Researcher: The target is an RNA polymerase sigma subunit from Paenibacillus, or possibly one domain of it.

Target sequence: MRLTMERYGGLILRTAFLLLRDRHWAEDVSQEVFIRAFRSIDQLHNRAALRPWLTRITVNECRQRMRKAAWKRLVFGEQAMPELPSTLPGPEASATELTLAADIQSLPYKYREVVVLHYYHDLSIEAICGQLREKPGTIKSRLARARAMLKHKLDGEE

Starting minibinder, 65 residues: MSEESKELVNLIDEVVGYIVDQVVDFAKEQAKTKPLKEVIKNAIKLFKEFSDVLIKRLEELEEEA

Modelled complex:
Amino acid sequence: MRLTMERYGGLILRTAFLLLRDRHWAEDVSQEVFIRAFRSIDQLHNRAALRPWLTRITVNECRQRMRKAAWKRLVFGEQAMPELPSTLPGPEASATELTLAADIQSLPYKYREVVVLHYYHDLSIEAICGQLREKPGTIKSRLARARAMLKHKLDGEE
Amino acid sequence: MSEESKELVNLIDEVVGYIVDQVVDFAKEQAKTKPLKEVIKNAIKLFKEFSDVLIKRLEELEEEA
Repeated sequence: MRLTMERYGGLILRTAFLLLRDRHWAEDVSQEVFIRAFRSIDQLHNRAALRPWLTRITVNECRQRMRKAAWKRLVFGEQAMPELPSTLPGPEASATELTLAADIQSLPYKYREVVVLHYYHDLSIEAICGQLREKPGTIKSRLARARAMLKHKLDGEE
Repeated sequence: MSEESKELVNLIDEVVGYIVDQVVDFAKEQAKTKPLKEVIKNAIKLFKEFSDVLIKRLEELEEEA
């Protein structure tokens, strides 16, 4: 387990941060991912599947948190958590890293998922369909729209 | 479809997903120690409790519209 944390911990934390916008939630998710991986490692029959398996746990935890937030907003109204992180690292983070993360986080959640899974985890359209239980046309369309939104922001247009 | 309608549909989708996740996780945990009949009974009760809350809130939103 220690080698798994050393090898994949950065990717998992970054994935959770890009999906959730909240650094503390991302850290909590990262810890939960490794706890669940530790409890369920015996279900893994092939070490080559370790990265996809950890990715699935991470996305599932992030989605559960987004769904819980939606529940709280529906039940309790506008007291839902603020979207802006207040505990990000100070101004030491590079302007490029902050801009790219902010651009991805500005996407609707379903677009964030496809961008992160495709570009940070190298998942094929087919693998993303299985992960998210969506049709290939839907995933292709979301990815194309997400690319257009990100390209527009990077090109400096409104 | 209006932007408000798109947001409502997405919210409902996420909330229903939350309900399913809670009931499934509950049933899995119950199944470790309880007979099937009891697991089913408790899962039905939990699902009704979540669904009643969602329905009540949607009825309130309907009245506001």

Where do they meet?

Modeller: At a helical stretch of the target offering nonpolar Ala70, Trp71 and Leu74 beside positively charged Arg67 and Lys68. Binder helix 1 contributes Glu14, Val15, Tyr18, Ile19 and Asp21, and helix 2 adds Phe50, Val53, Leu54 and Arg57. All structures and outcomes here are computed predictions, not measurements. Each mutant is compared with the baseline, the best design so far.

Researcher: What do the binder replacements Tyr18→Val, Ile19→Leu, Val53→Ile and Leu61→His do?

Modeller: They are predicted to be strongly deleterious. Binder Tyr18 originally lies against target Arg67, Lys68 and Trp71, and binder positions 19 and 53 also meet that tryptophan. The mutant cannot be placed reliably. Losing the aromatic ring may matter, but no replacement is isolated.

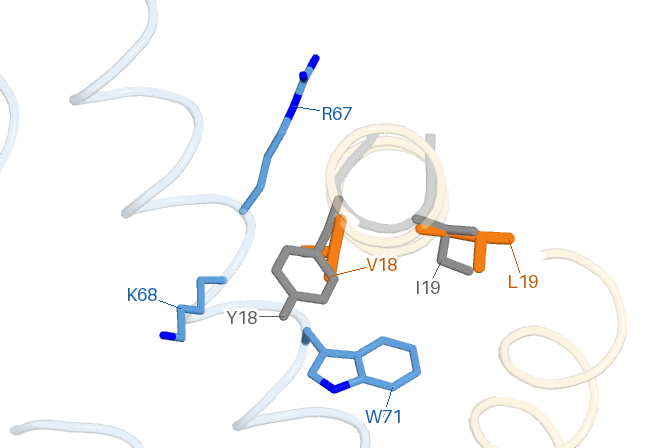
Tyr18→Val and Ile19→Leu are overlaid on the earlier pose near target Arg67, Lys68 and Trp71, with old side chains gray, new ones orange and target residues blue. Only one of the repeated predictions is pictured each time, with dashes for its possible hydrogen bonds; the text goes by what most predictions agree on, which may be fewer bonds.

Researcher: And Leu11→Val with Asp25→Trp?

Modeller: That mutant ranks worse and has no dependable docking. In the baseline, binder Leu11 only grazes target Ala70 and Arg73, and binder Asp25 has no steady partner, so the contacts explain little.

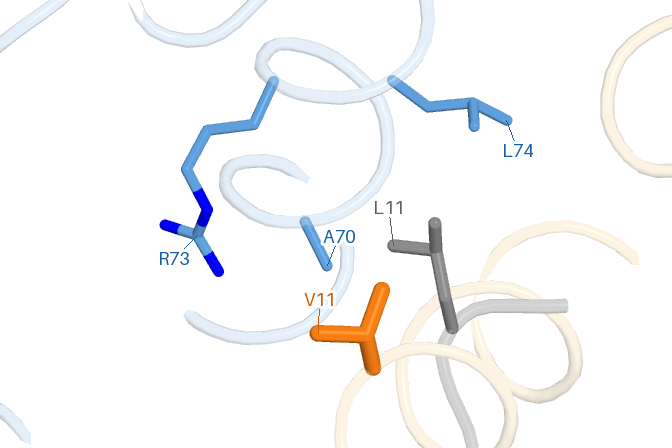
Leu11→Val is shown with target Ala70, Arg73 and Leu74.

Researcher: What about Val15→Ala and Tyr18→Phe?

Modeller: The pair is expected to enhance affinity and enters the baseline. Binder Phe18 keeps the tyrosine's contacts without its hydroxyl, while Ala15 retains target Trp71 but gives up Ala70 and Leu74. Binder Leu11, Val53 and Leu54 gain packing against target Arg73, Val75 and Trp71, respectively. A smaller residue at 15 may let the helices settle closer, though either replacement could be responsible.

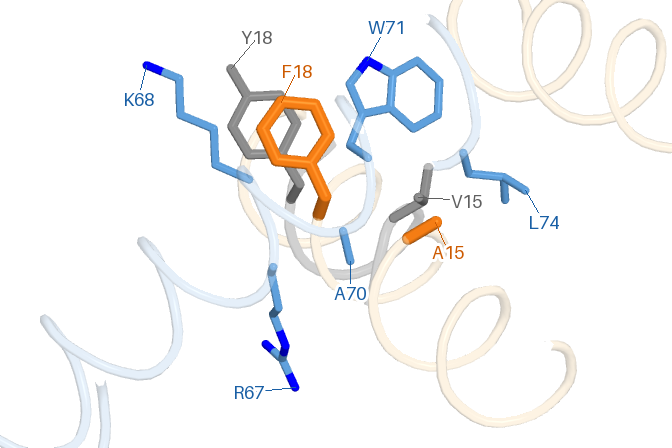
Tyr18→Phe and Val15→Ala are shown with target Arg67, Lys68, Ala70, Trp71 and Leu74.

Researcher: How do Ala15→Ser, Phe18→Met and Phe50→Tyr fare?

Modeller: Predicted affinity is much lower, with no reliable pose. All three positions touch target Trp71 in the baseline. Adding polar groups around its indole while removing the ring at binder position 18 may spoil that packing.

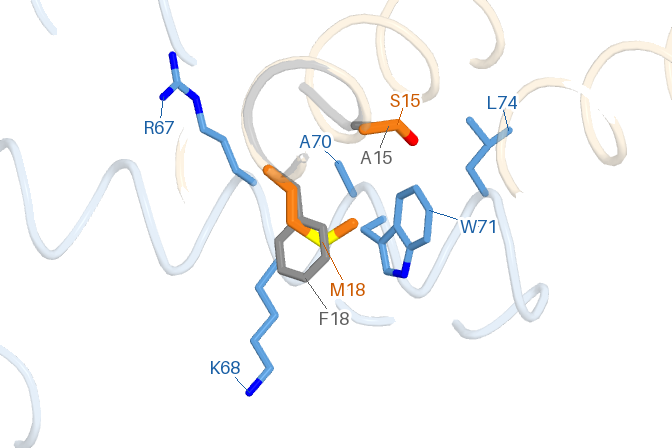
Phe18→Met and Ala15→Ser are overlaid on the earlier pose near target Arg67, Ala70 and Trp71.

Researcher: And Glu7→Tyr, Glu14→Val and Phe50→Tyr?

Modeller: They are predicted to destabilize the complex. Yet binder Tyr7 packs against and hydrogen bonds to target Arg73, which the glutamate only brushes. Binder Val14 adds target Arg67 to its Ala70 contact, and binder Tyr50 stays on target Trp71. These contacts leave the loss unexplained.

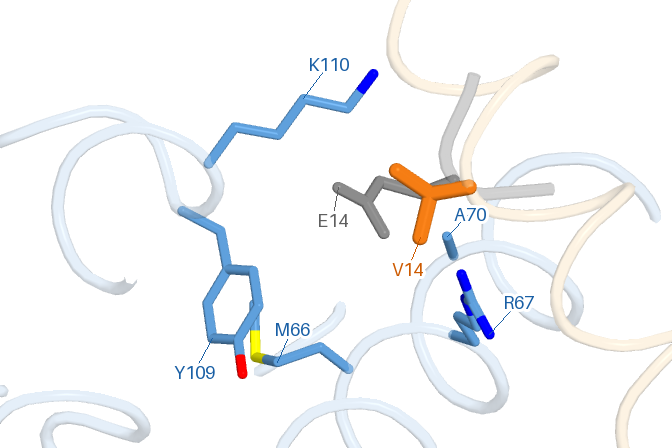
Glu14→Val is shown with target Arg67, Ala70 and Tyr109.

Researcher: What follows from Glu14→Gln and Gly17→Trp?

Modeller: They are predicted to be neutral, so the baseline stands. Both new side chains reach target Arg67, and the glutamine keeps target Ala70. More contact does not necessarily mean a better ranking.

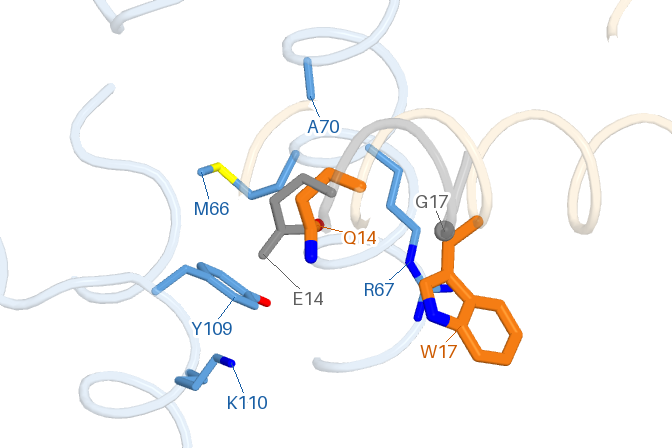
Glu14→Gln and Gly17→Trp are shown with target Arg67, Ala70 and Tyr109.

Researcher: What about Glu14→Tyr, Gly17→Lys and Phe18→Met?

Modeller: The mutant ranks far worse, and its placement is uncertain. It removes the binder's ring from target Arg67, Lys68 and Trp71 and puts a positive charge near that arginine. Either could hurt, as could the bulky tyrosine by target Ala70.

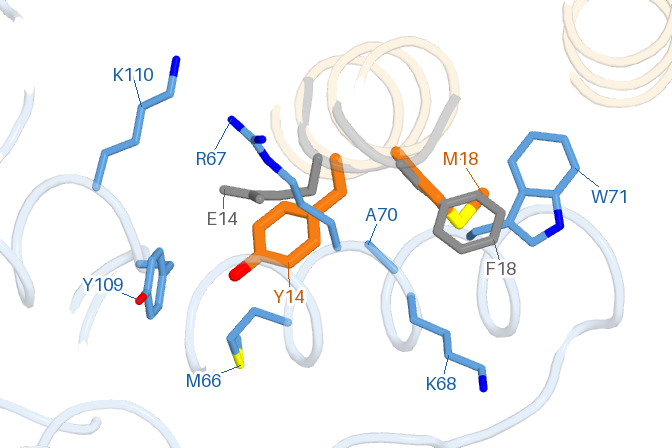
Phe18→Met and Glu14→Tyr are overlaid on the earlier pose near target Arg67, Ala70, Trp71 and Tyr109.

Researcher: And Val9→Ile alongside Glu14→Tyr, Gly17→Lys and Phe18→Met?

Modeller: This is also expected to reduce affinity sharply, again without a trustworthy pose. Binder position 9 has no steady target contact in the baseline, and isoleucine there brings no rescue.

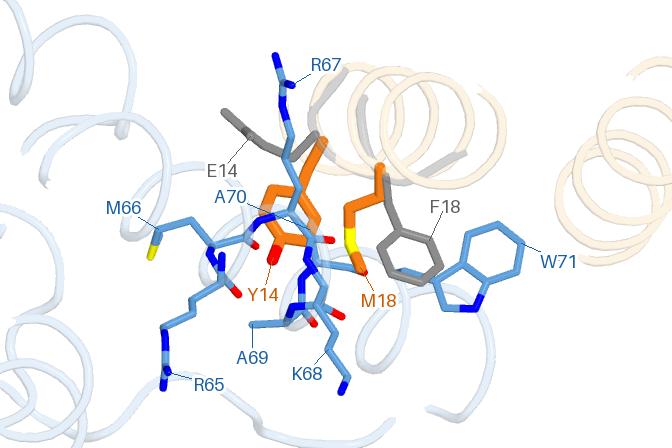
Phe18→Met and Glu14→Tyr are overlaid on the earlier pose beside target Arg65 through Trp71.

Researcher: How about Ala15→Val, Phe18→Tyr, Pro35→Ser and Phe50→Leu?

Modeller: Predicted affinity is lower. Binder positions 15 and 18 revert, and the packing gained earlier by Leu11, Val53 and Leu54 disappears, consistent with alanine and phenylalanine seating the helices better. Binder Leu50 still touches target Trp71 but may share the blame, while loop position 35 stays out of contact.

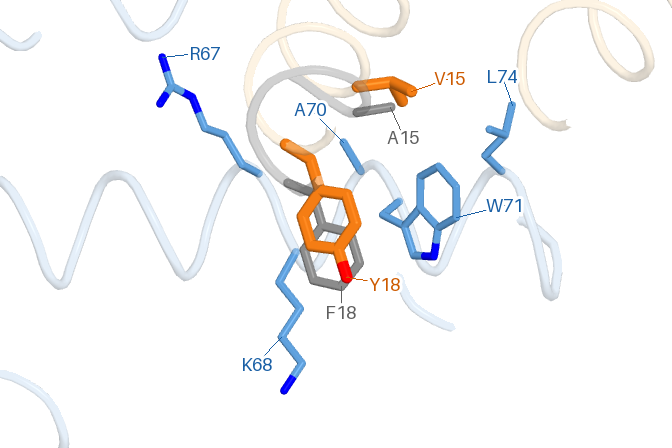
Phe18→Tyr and Ala15→Val are shown with target Arg67, Ala70, Trp71 and Leu74.

Researcher: What does Phe18→Arg do alone?

Modeller: It is predicted to be strongly deleterious, leaving no credible docking. A flat, nonpolar ring suits target Trp71 and the hydrocarbon stems of Arg67 and Lys68. Arginine probably sacrifices that fit and repels their positive charges.

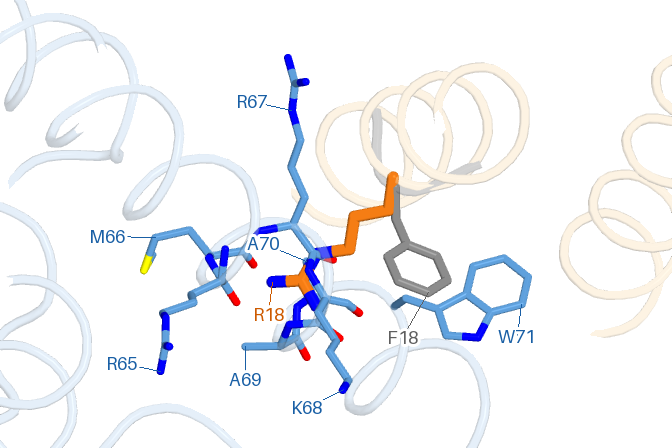
Phe18→Arg is overlaid on the earlier pose near target Arg67, Lys68 and Trp71.

Researcher: And Val9→Ile, Glu14→Gln and Phe50→Tyr?

Modeller: Together they are predicted to be beneficial, and all are carried forward. Binder Gln14 reaches target Arg67 and Tyr109 as well as Ala70, and binder Asn10 gains packing against Pro108 in a target loop. Binder Tyr50 keeps target Trp71, while binder Ile9 has no steady contact. The wider footprint may help, but Gln14 and Tyr50 also occur in mutants that do not improve, so neither earns sole credit.

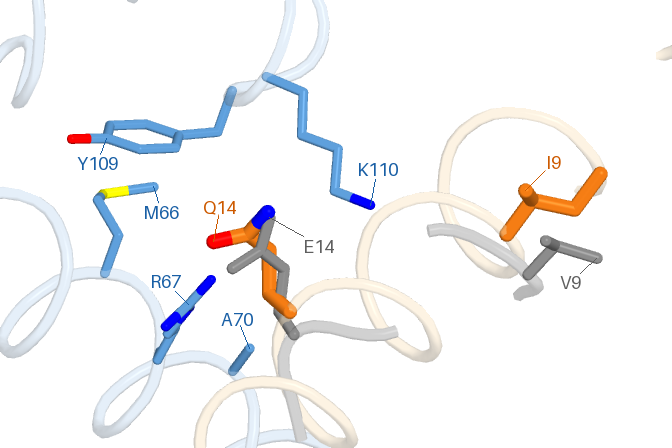
Glu14→Gln and Val9→Ile are shown with target Arg67, Ala70 and Tyr109.

Researcher: What about Asn10→Asp?

Modeller: It is predicted to stabilize the complex and joins the baseline. Both residues rest against target Pro108 and hydrogen bond to the backbone of Tyr109. With those contacts unchanged, a plausible reason is the new negative charge near target Lys110 and Arg112.

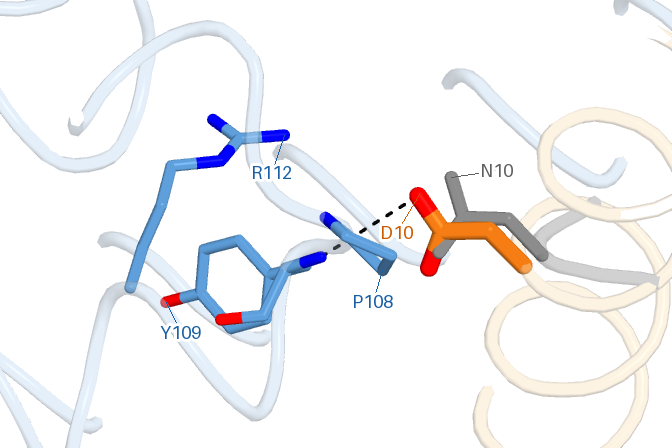
Asn10→Asp is shown with target Pro108, Tyr109 and Arg112.

Researcher: And Gly17→Trp by itself?

Modeller: It ranks about the same and is not kept. The tryptophan lies against target Arg67, which glycine hardly reaches, but binder Asp13 loses its salt bridge to target Lys110. The effects may cancel.

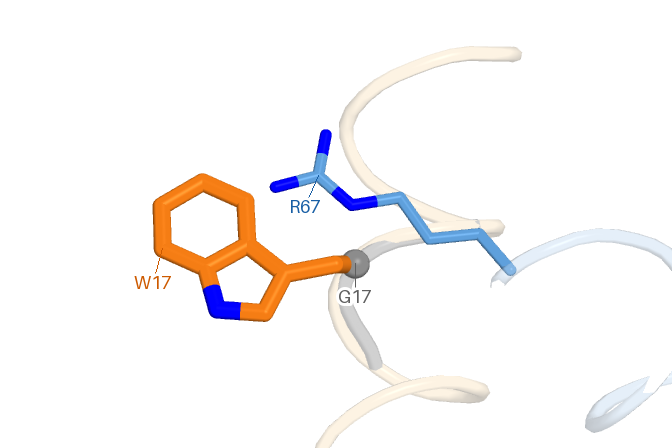
Gly17→Trp is shown with target Arg67.

Researcher: How do Asp10→Asn, Ala15→Val, Phe18→Tyr and Tyr50→Glu fare?

Modeller: They are expected to reduce affinity. Binder Val15 and Val53 pick up target Leu74, but binder Leu11 loses target Ala70, Arg73 and Leu74. Undoing earlier gains probably costs something, and a carboxylate at binder position 50 seems a poor partner for target Trp71.

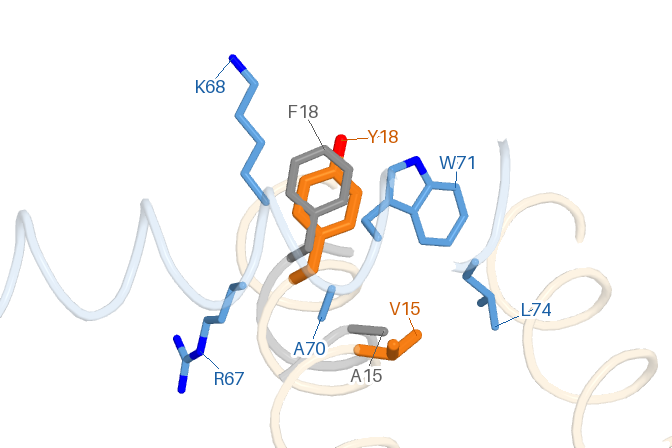
Phe18→Tyr and Ala15→Val are shown with target Lys68, Ala70, Trp71 and Leu74.

Researcher: What about Ile19→Phe with Asp21→Gln?

Modeller: The pair ranks worse. Binder Phe19 still meets target Trp71, but uncharged binder Gln21 loses the salt bridge to target Arg67 and only skims it. That is a likely cost, although the larger ring could also contribute.

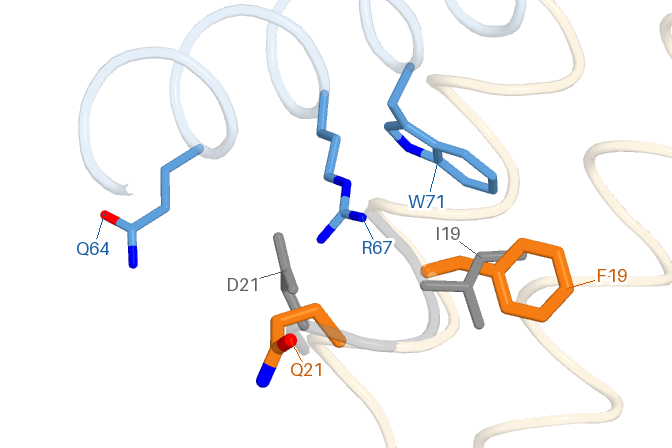
Ile19→Phe and Asp21→Gln are shown with target Gln64, Arg67 and Trp71.

Researcher: And Gly17→Trp with Glu59→Lys?

Modeller: They are predicted to be neutral, leaving the baseline unchanged. Binder Trp17 again meets target Arg67, while binder position 59 stays off the interface. Binder Asp10 gains a salt bridge to target Arg112 as binder Asp13 loses its bridge to target Lys110, perhaps an even trade.

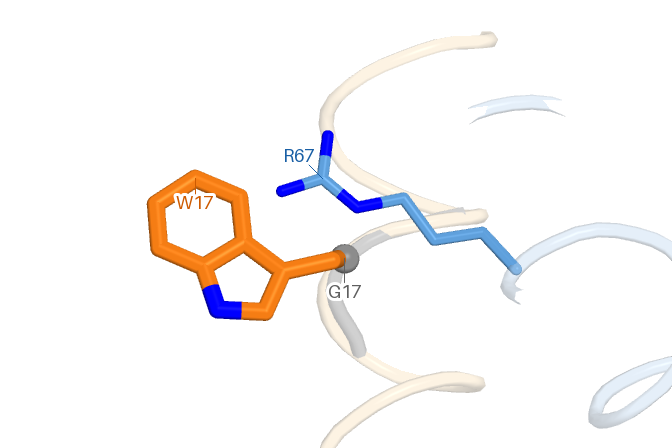
Gly17→Trp is shown beside target Arg67.

Researcher: What do Asp13→Glu, Gly17→Trp, Asn42→Glu and Val53→Thr do?

Modeller: Predicted affinity is higher, and this becomes the baseline. Binder Glu13 keeps the salt bridge to target Lys110 and adds packing there, while binder Trp17 rests on target Arg67. The longer acid may preserve a bridge that aspartate loses alongside Trp17, though no mutant isolates this. Binder Thr53 retains target Trp71 and Val75, and binder Glu42 has no steady contact.

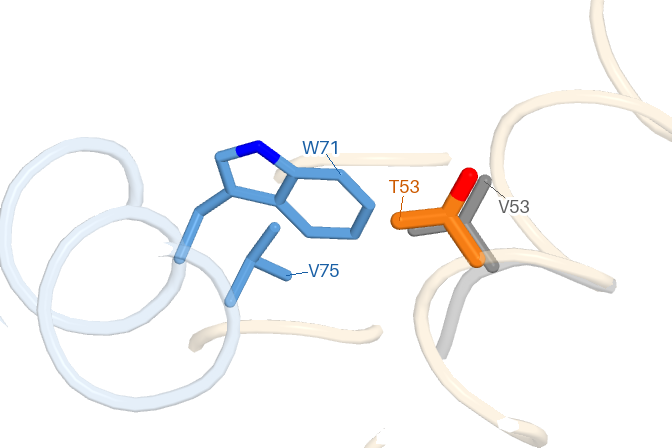
Val53→Thr is shown with target Trp71 and Val75.

Researcher: And Tyr50→Met with Arg57→Val?

Modeller: They are predicted to be deleterious. Binder Val57 touches target Leu74 and Val75 but loses arginine's hydrogen bond to the Leu74 backbone, and binder Leu54 also leaves that leucine. Binder Met50 meets target Trp71 without a ring, and target Ala70 swaps binder Ala15 for Gln14. The missing bond or ring may account for the drop.

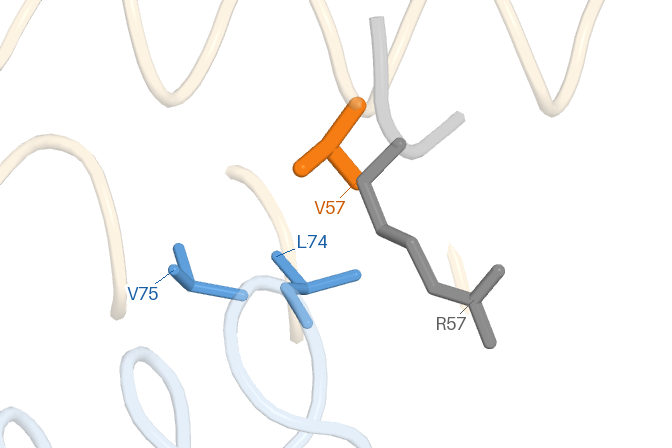
Arg57→Val is shown with target Leu74 and Val75.

Researcher: Which design is best overall?

Modeller: The one carrying Val9→Ile, Asn10→Asp, Asp13→Glu, Glu14→Gln, Val15→Ala, Gly17→Trp, Tyr18→Phe, Asn42→Glu, Phe50→Tyr and Val53→Thr. It ranks far better than the start, with a confidently predicted interface.

Its sequence: MSEESKELIDLIEQAVWFIVDQVVDFAKEQAKTKPLKEVIKEAIKLFKEYSDTLIKRLEELEEEA

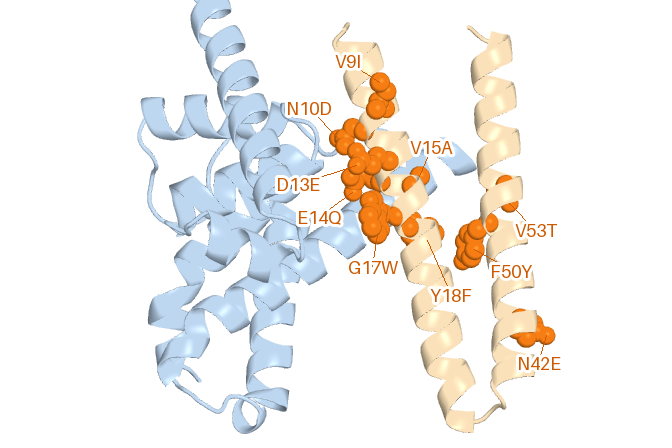
The whole final complex shows the target in pale blue and the binder in pale orange, with side chains that differ from the start as orange spheres.

Researcher: What does this target want from a binder?

Modeller: The predictions favor a largely nonpolar cradle for target Trp71, built from the binder's small Ala15, aromatic Phe18 and Tyr50, and Ile19, Thr53 and Leu54. Beside it, binder Leu11 covers target Ala70, Arg73 and Leu74, and binder Arg57 hydrogen bonds to the target backbone.

Around that core, they favor binder acids near target bases: Asp21 for Arg67, Glu13 for Lys110, and Asp10 near Arg112. Binder Gln14 reaches target Tyr109, while binder Trp17 is neutral by itself.

They disfavor arginine at binder position 18 most clearly. On evidence from combined replacements, they also argue against other nonaromatic residues at 18 or 50, restoring Val15 with Tyr18, and giving up the polar contacts of Asp21 or Arg57.